Client: How does a small helical binder grip a site that mixes greasy aromatic rings with polar and charged groups? My target is an MmcQ/YjbR family DNA-binding protein from Rikenellaceae.

Target sequence: MDILDLREYVLSLPRAEETTPFDDATIVYKIAGKWFMVVDVEDLSHIVIHHPVERGIALRDEWREIVPAWHFNKRYWSSVRLDGDLPEAVVRELIRESYIFTIRHNVTPKARREELLRGAEIVAN

Starting minibinder: RRLSSPEDWEAYYDEAREAILAALRAAGIPVNEEDYQRNSPEFYYGFYYLVEKLGNPALEELLERLQ

In silico complex, binder last:
């Protein structure tokens, strides 16, 4: 699975921003200042994504490529291996789910959250 | 006691947050204090970055005192 194709997809999400908050090796994708995906350029075999607690439990039970994120709150964050048997379409869906969940869970005020969700719906369609 | 995970540090959140912010500032990394809330990715990854990638002595010393 090509990380550059995933990067193109992530940046196609409305108002998604690519940042390096600590150094040039840790890439953090943000929506309205909130983290929704993390890539370590020293290990491109996986990405880290955001999810509701119940979704994470289900994902890790269903897919061997999905495990708790080592350096994150494991209730809400999972590592997704890109070098296994996960279909690219599933990975793209997880990225979009992470983006949507982050808007719903972390973005304030409510008016901003609603504006972003409307924009996300247009792109998803 | 094993303090290898940010989840283990939630019991010490206030002290850990203060140390993380101070260490990030000393390293010249811009911080927004509002982002370093309980359970935030900034708190968790900031701790990891300082300890594992930078080997920050202030956080290592905090770990030793809390054992």
């Amino acid at each position: 699975m090509d990380i550059l194709d995933l990067r193109e997809y992530v940046l196609s999400l409305p108002r998604a921003e690519e940042t390096t908050p600590f150094d040039d090796a840790t890439i953090v994708y943000k929506i309205a200042g909130k983290w929704f995906m993390v890539v370590d350029v020293e290990d491109l075999s996986h990405i880290v994504i955001h999810h509701p607690v119940e979704r994470g439990i289900a994902l890790r039970d269903e897919w061997r490529e999905i495990v708790p994120a080592w350096h994150f709150n494991k209730r809400y964050w999972s590592s997704v291996r890109l070098d296994g048997d996960l279909p690219e379409a599933v990975v793209r869906e997880l990225i979009r789910e992470s983006y949507i969940f982050t808007i719903r869970h972390n973005v304030t005020p409510k008016a901003r959250r609603e504006e972003l969700l409307r924009g996300a719906e247009i792109v998803a369609n | 006691r094993r303090l290898s995970s940010p989840e283990d540090w939630e019991a010490y959140y206030d002290e850990a947050r203060e140390a993380i912010l101070a260490a990030l500032r000393a390293a010249g990394i811009p911080v927004n204090e509002e982002d370093y809330q309980r359970n935030s990715p900034e708190f968790y990854y900031g701790f990891y970055y300082l300890v594992e990638k930078l080997g920050n002595p202030a956080l290592e010393e905090l770990l030793e005192r809390l054992q």

Consultant: It has to cover the rings without stranding polar groups away from water. The target presents T26, W35 and W77 on strands, and F22, D23, H71, F72 and N73 on loops. The binder faces them mainly with its second helix, from P41 to Y49, while its L24 and I29 rest against target F22. All the structures and binding effects I describe are computed, not measured.

Client: Taking that binder as the current lead, what's the likely effect of E7L+Y48N?

Consultant: Likely a loss in predicted binding. Binder position 7, in the first helix, makes no lasting target contact with either side chain. Y48 lies against target H71, as does the smaller N48, and binder E52 gains a hydrogen bond to that histidine. Losing the broad ring may be the cost, but the mutations aren't separated.

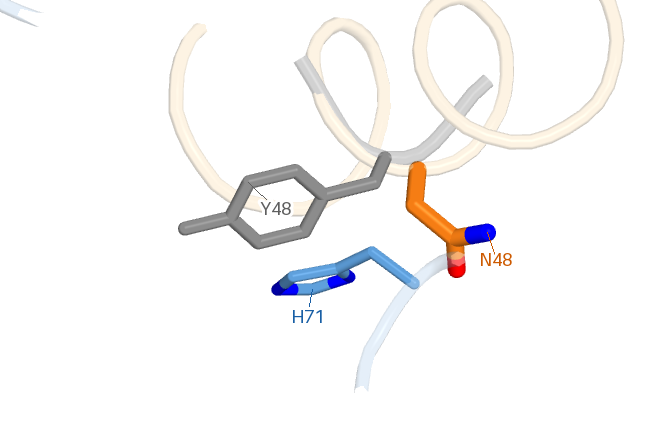
Y48N beside target H71, with the old side chain gray, the new one orange and target residues blue. The close-ups each come from a single predicted structure, whose polar contacts are dashed; the text counts only contacts that most of the models share.

Client: Assume Y36D is introduced. Is binding predicted to drop?

Consultant: Yes, sharply, and the variant has no reliable docked position. Binder Y36 sits in a loop and only grazes target F22. Aspartate puts a charge near that greasy ring, though such a faint contact hardly explains so large a loss.

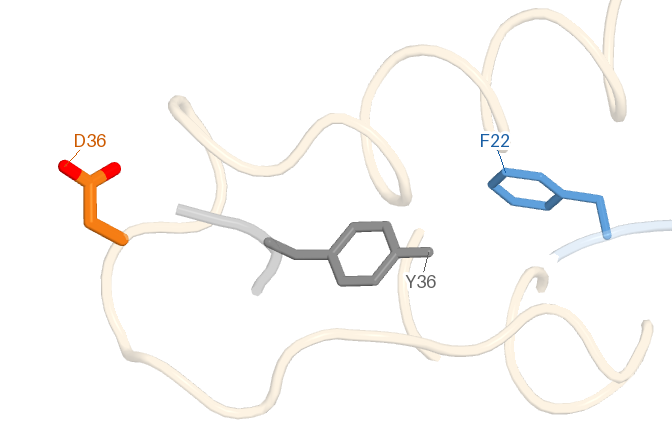
Y36D near target F22, with the variant laid onto the earlier design's pose.

Client: Gain, loss or no change from S5A+Y36F?

Consultant: A predicted loss. Binder loop position 5 has no stable target contact before or after, and F36 lacks even tyrosine's light touch on target F22. The tyrosine hydroxyl might help shape its loop, but S5A could also be responsible.

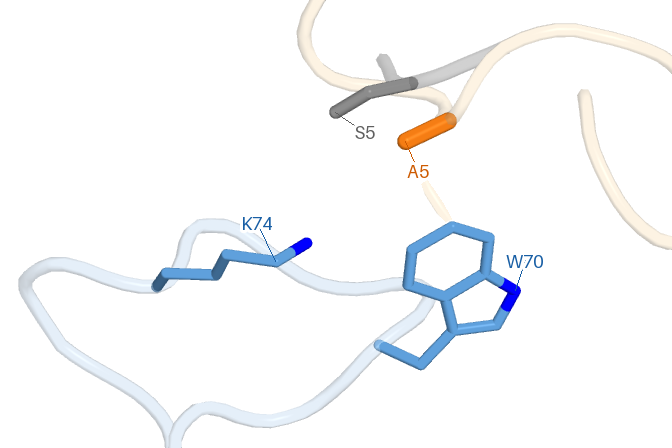
S5A with target W70 and K74.

Client: After the binder's E42M mutation, does predicted binding go down?

Consultant: Yes, a long way. Binder E42, in the second helix, both lies against target W35 and hydrogen-bonds to it. Methionine offers similar length but no carboxylate for the indole NH, which may be why the model cannot place this variant with confidence.

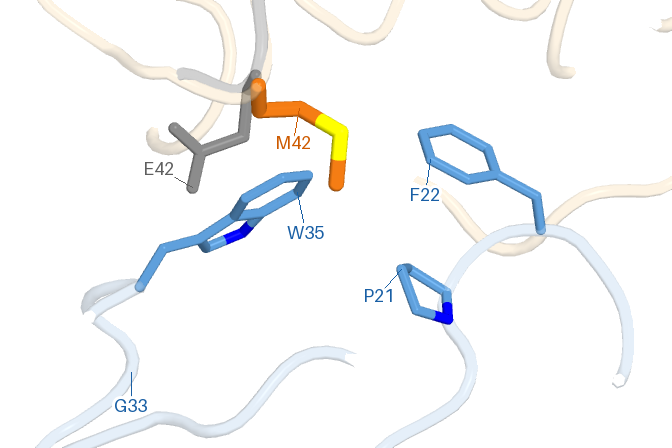
E42M among target P21, F22, G33 and W35.

Client: What's the likely effect of Y45F?

Consultant: A gain is expected, and this design becomes the current lead. Binder Y45 nestles among target F22, T26, W35 and F72, hydrogen-bonding to T26. Phenylalanine keeps all those neighbors and gives up the bond. I infer that in such aromatic surroundings the bond doesn't repay the cost of taking a hydroxyl out of water.

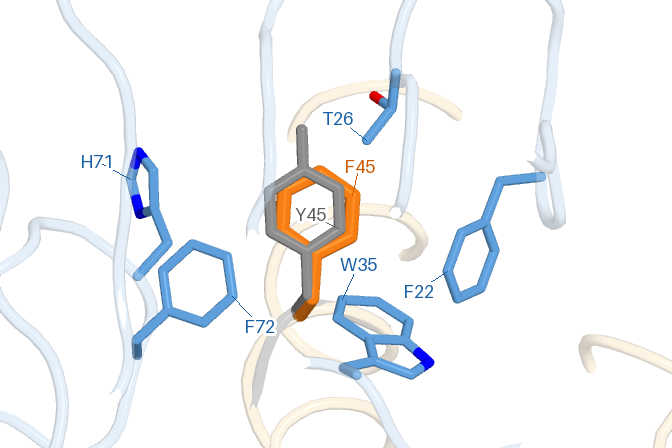
Y45F among target F22, T26, W35, H71 and F72.

Client: Suppose we add R38E+Y44T. Is binding predicted to drop?

Consultant: Yes, it's predicted to fall. Binder Y44 rests on target F72 and N73. Threonine keeps F72, loses N73 and hydrogen-bonds to the backbone of target H71. Binder loop position 38 reverses its charge, with no persistent target contact either way. This pair alone can't tell us which mutation hurts.

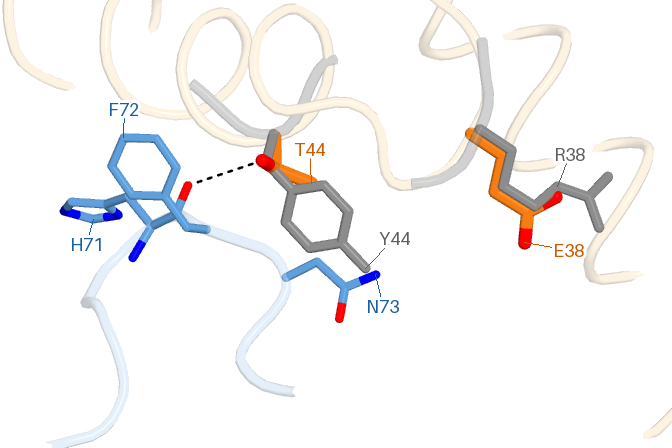
Y44T and R38E with target H71, F72 and N73.

Client: Gain, loss or no change from E42L on the binder?

Consultant: A large predicted loss, with no trustworthy pose. Leucine, like methionine, is hydrophobic and cannot reproduce glutamate's hydrogen bond to target W35. Together they suggest that a greasy surface alone isn't enough at this position.

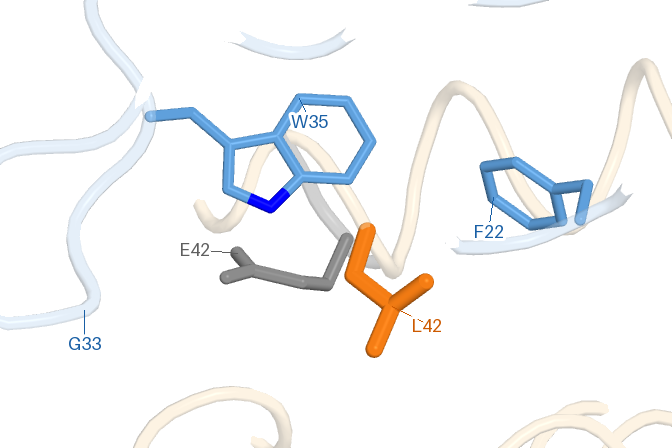
E42L with target F22, G33 and W35.

Client: With P41S, does predicted binding go down?

Consultant: Yes, steeply, and the docking becomes uncertain. Binder P41 fits against target W35, F72 and W77 near the start of the second helix. Proline gives aromatic faces a compact, nonpolar ring and also restrains the backbone. The polar, more flexible serine probably sacrifices both benefits.

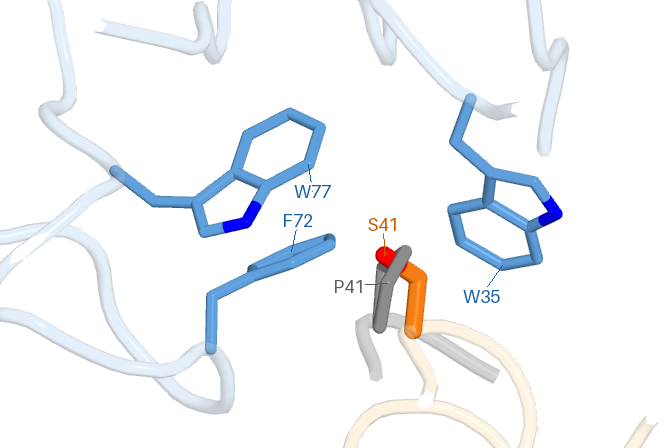
P41S against target W35, F72 and W77.

Client: What's the likely effect of F45V?

Consultant: Binding is predicted to weaken. Valine still touches target F22, W35 and F72 but no longer reaches T26. Binder E52 picks up contact and a hydrogen bond with target H71, without making up the difference. Position 45 seems to need enough bulk to fill the space, as well as nonpolar character.

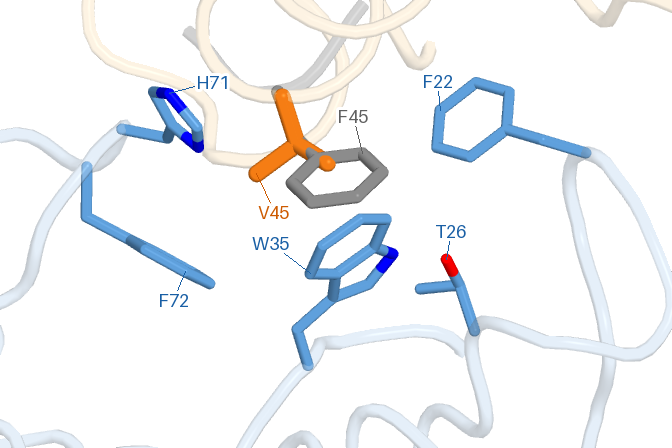
F45V among target F22, T26, W35, H71 and F72.

Client: Assume L3P+A26E+N32I goes in. Is binding predicted to drop?

Consultant: No, it's predicted to rise, making this the current lead. Binder positions 3 and 32 are in loops and 26 is in the first helix. None holds a contact with the target before or after, so the contacts don't explain the gain. An effect on the binder's own shape is possible, and no single mutation can be credited.

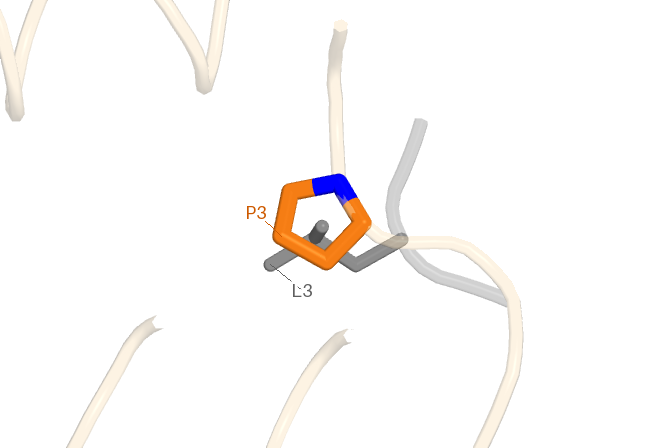
L3P, with no target residue close enough to be drawn.

Client: Gain, loss or no change from N39D+E60Q?

Consultant: A predicted gain, so both join the current lead. Binder loop residue N39 hydrogen-bonds to target N73 in the starting design, but by now only brushes it, as does D39. Position 60, in the third helix, has no regular target contact in either form. Aspartate just ahead of a helix can stabilize its start, but that is a guess, and the two mutations come together.

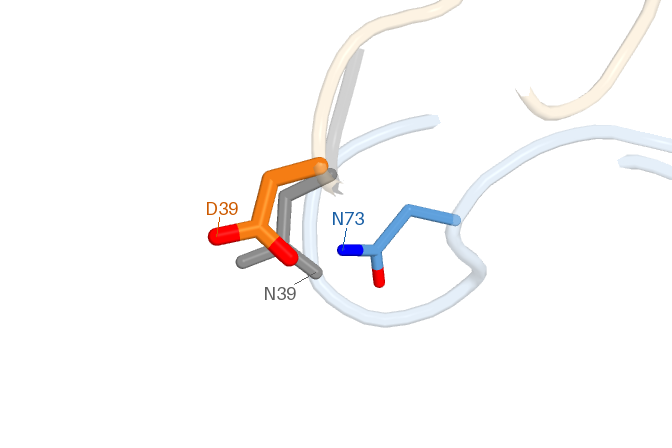
N39D beside target N73.

Client: After Y44T+A58R, does predicted binding go down?

Consultant: No, it stays about level, and the current lead stands. Binder T44 again keeps target F72 and trades N73 for a hydrogen bond to the H71 backbone. Position 58, in the binder's third helix, engages the target with neither side chain. The new bond may offset the lost ring.

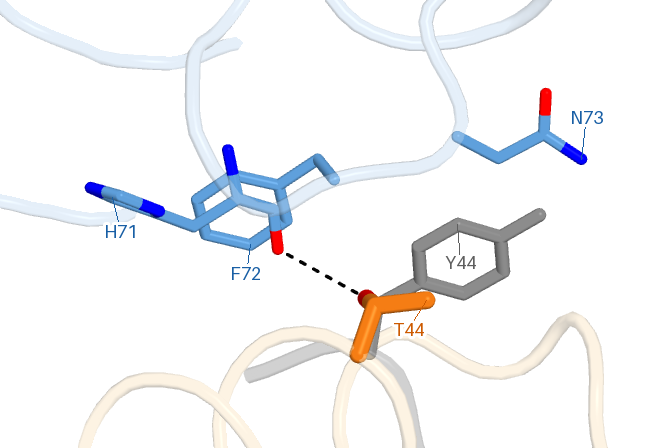
Y44T with target H71, F72 and N73.

Client: What's the likely effect of F45Y+Y49F+K53N?

Consultant: A heavy loss is expected, with no dependable pose. All three lie in the binder's second helix. F45Y restores the hydroxyl that was less favored earlier. Y49 touches target F22 and D23 and hydrogen-bonds to D23, a bond phenylalanine cannot make. K53 forms a salt bridge with target D40 in the starting design, though here it merely skims the target's E42. Losing the D23 bond is a plausible contributor, but it isn't isolated.

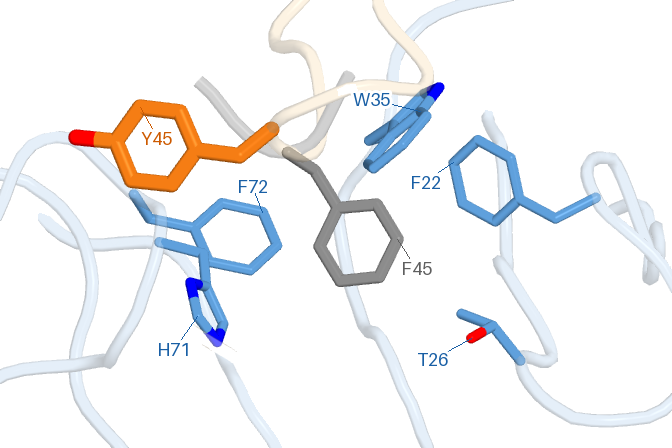
F45Y among target F22, T26, W35, H71 and F72.

Client: Assume Y44T is introduced alone. Is binding predicted to drop?

Consultant: No, it's predicted to stay about level, so the current lead keeps tyrosine. Threonine gives up close contact with target F72 and N73 and bonds to the H71 backbone, apparently an even trade. That casts suspicion on R38E for the earlier loss, although the lead has changed since then.

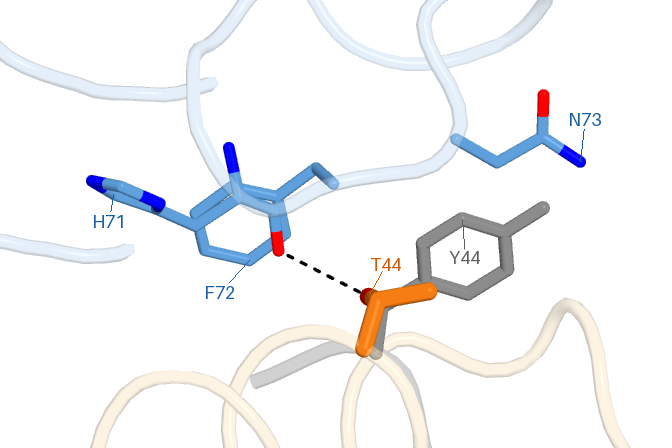
Y44T near target H71, F72 and N73.

Client: Gain, loss or no change from Y36E+P41M+Y49W?

Consultant: A large predicted loss, and no clear binding position. On the binder, Y36E brings charge near target F22, and P41M replaces the rigid ring that meets target W35, F72 and W77. Y49W swaps the hydroxyl bonded to target D23 for a bulkier indole. Any of these could contribute.

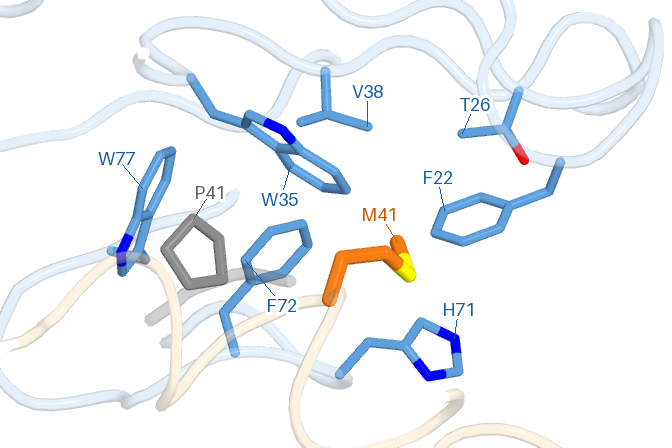
P41M with target F22, T26, W35, V38, H71, F72 and W77.

Client: With D14A, does predicted binding go down?

Consultant: Yes, by a wide margin. Binder position 14, in the first helix, has no sustained target contact as aspartate or alanine, and binder E52 even gains a hydrogen bond to target H71. The contacts don't account for this loss. D14 may support the binder's own fold.

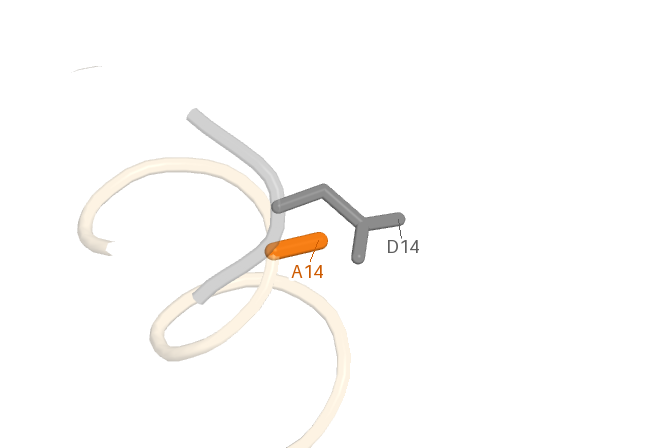
D14A, with no target residue near enough to be drawn.

Client: What's the likely effect of L24F+Y44F?

Consultant: Likely a large loss in modelled binding, although the contact partners stay the same. Binder F24, in the first helix, still meets target F22, and F44 still meets target F72 and N73. The larger residue at 24 might crowd the fit, or position 44 might want a hydroxyl, which tyrosine and threonine both carry. Neither idea is tested alone.

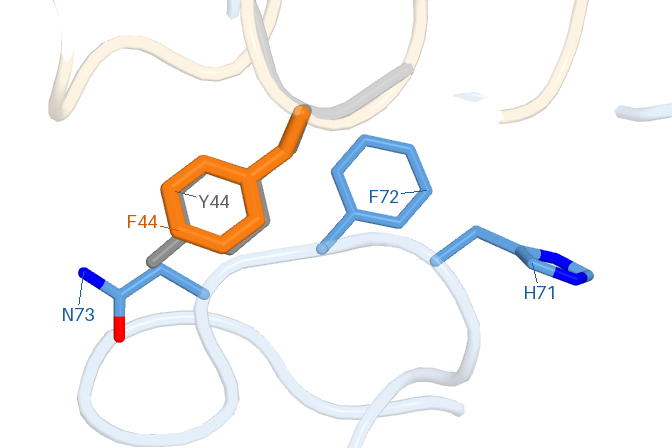
Y44F with target H71, F72 and N73.

Client: Which design comes out best overall?

Consultant: The one carrying L3P+A26E+N32I+N39D+Y45F+E60Q. It is predicted to bind far better than the start, with a confidently modelled interface.

Final sequence: RRPSSPEDWEAYYDEAREAILAALREAGIPVIEEDYQRDSPEFYFGFYYLVEKLGNPALQELLERLQ

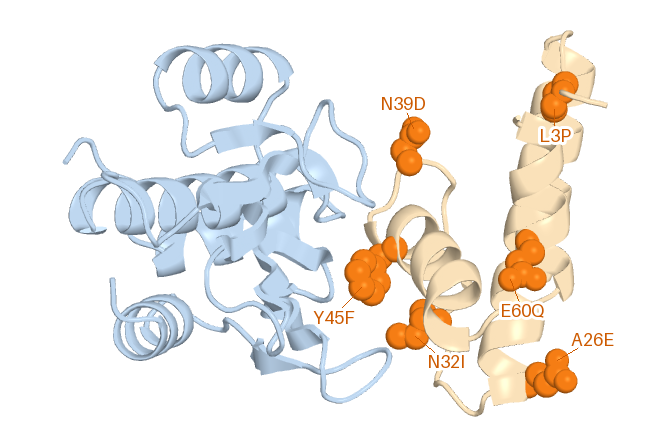
The final complex, with the target pale blue, the binder pale orange and side chains that differ from the start as orange spheres.

Client: So what does this target want from a binder?

Consultant: The predictions favor a helix that covers the aromatic rings and places its polar groups selectively. On the binder, that means a compact proline at 41 against target W35, F72 and W77, a glutamate at 42 hydrogen-bonding to target W35, and a full-sized nonpolar ring, phenylalanine, at 45. Position 44 accepts tyrosine or threonine. The best design also keeps Y48 against target H71, Y49 bonded to target D23, and L24 and I29 against target F22, though none of these is varied alone.

The predictions argue against serine at binder position 41, methionine or leucine at 42, valine or tyrosine at 45, aspartate at 36 and alanine at 14. An extra hydrogen bond is no guarantee either: the one from binder E52 to target H71 appears only in designs predicted to bind less well.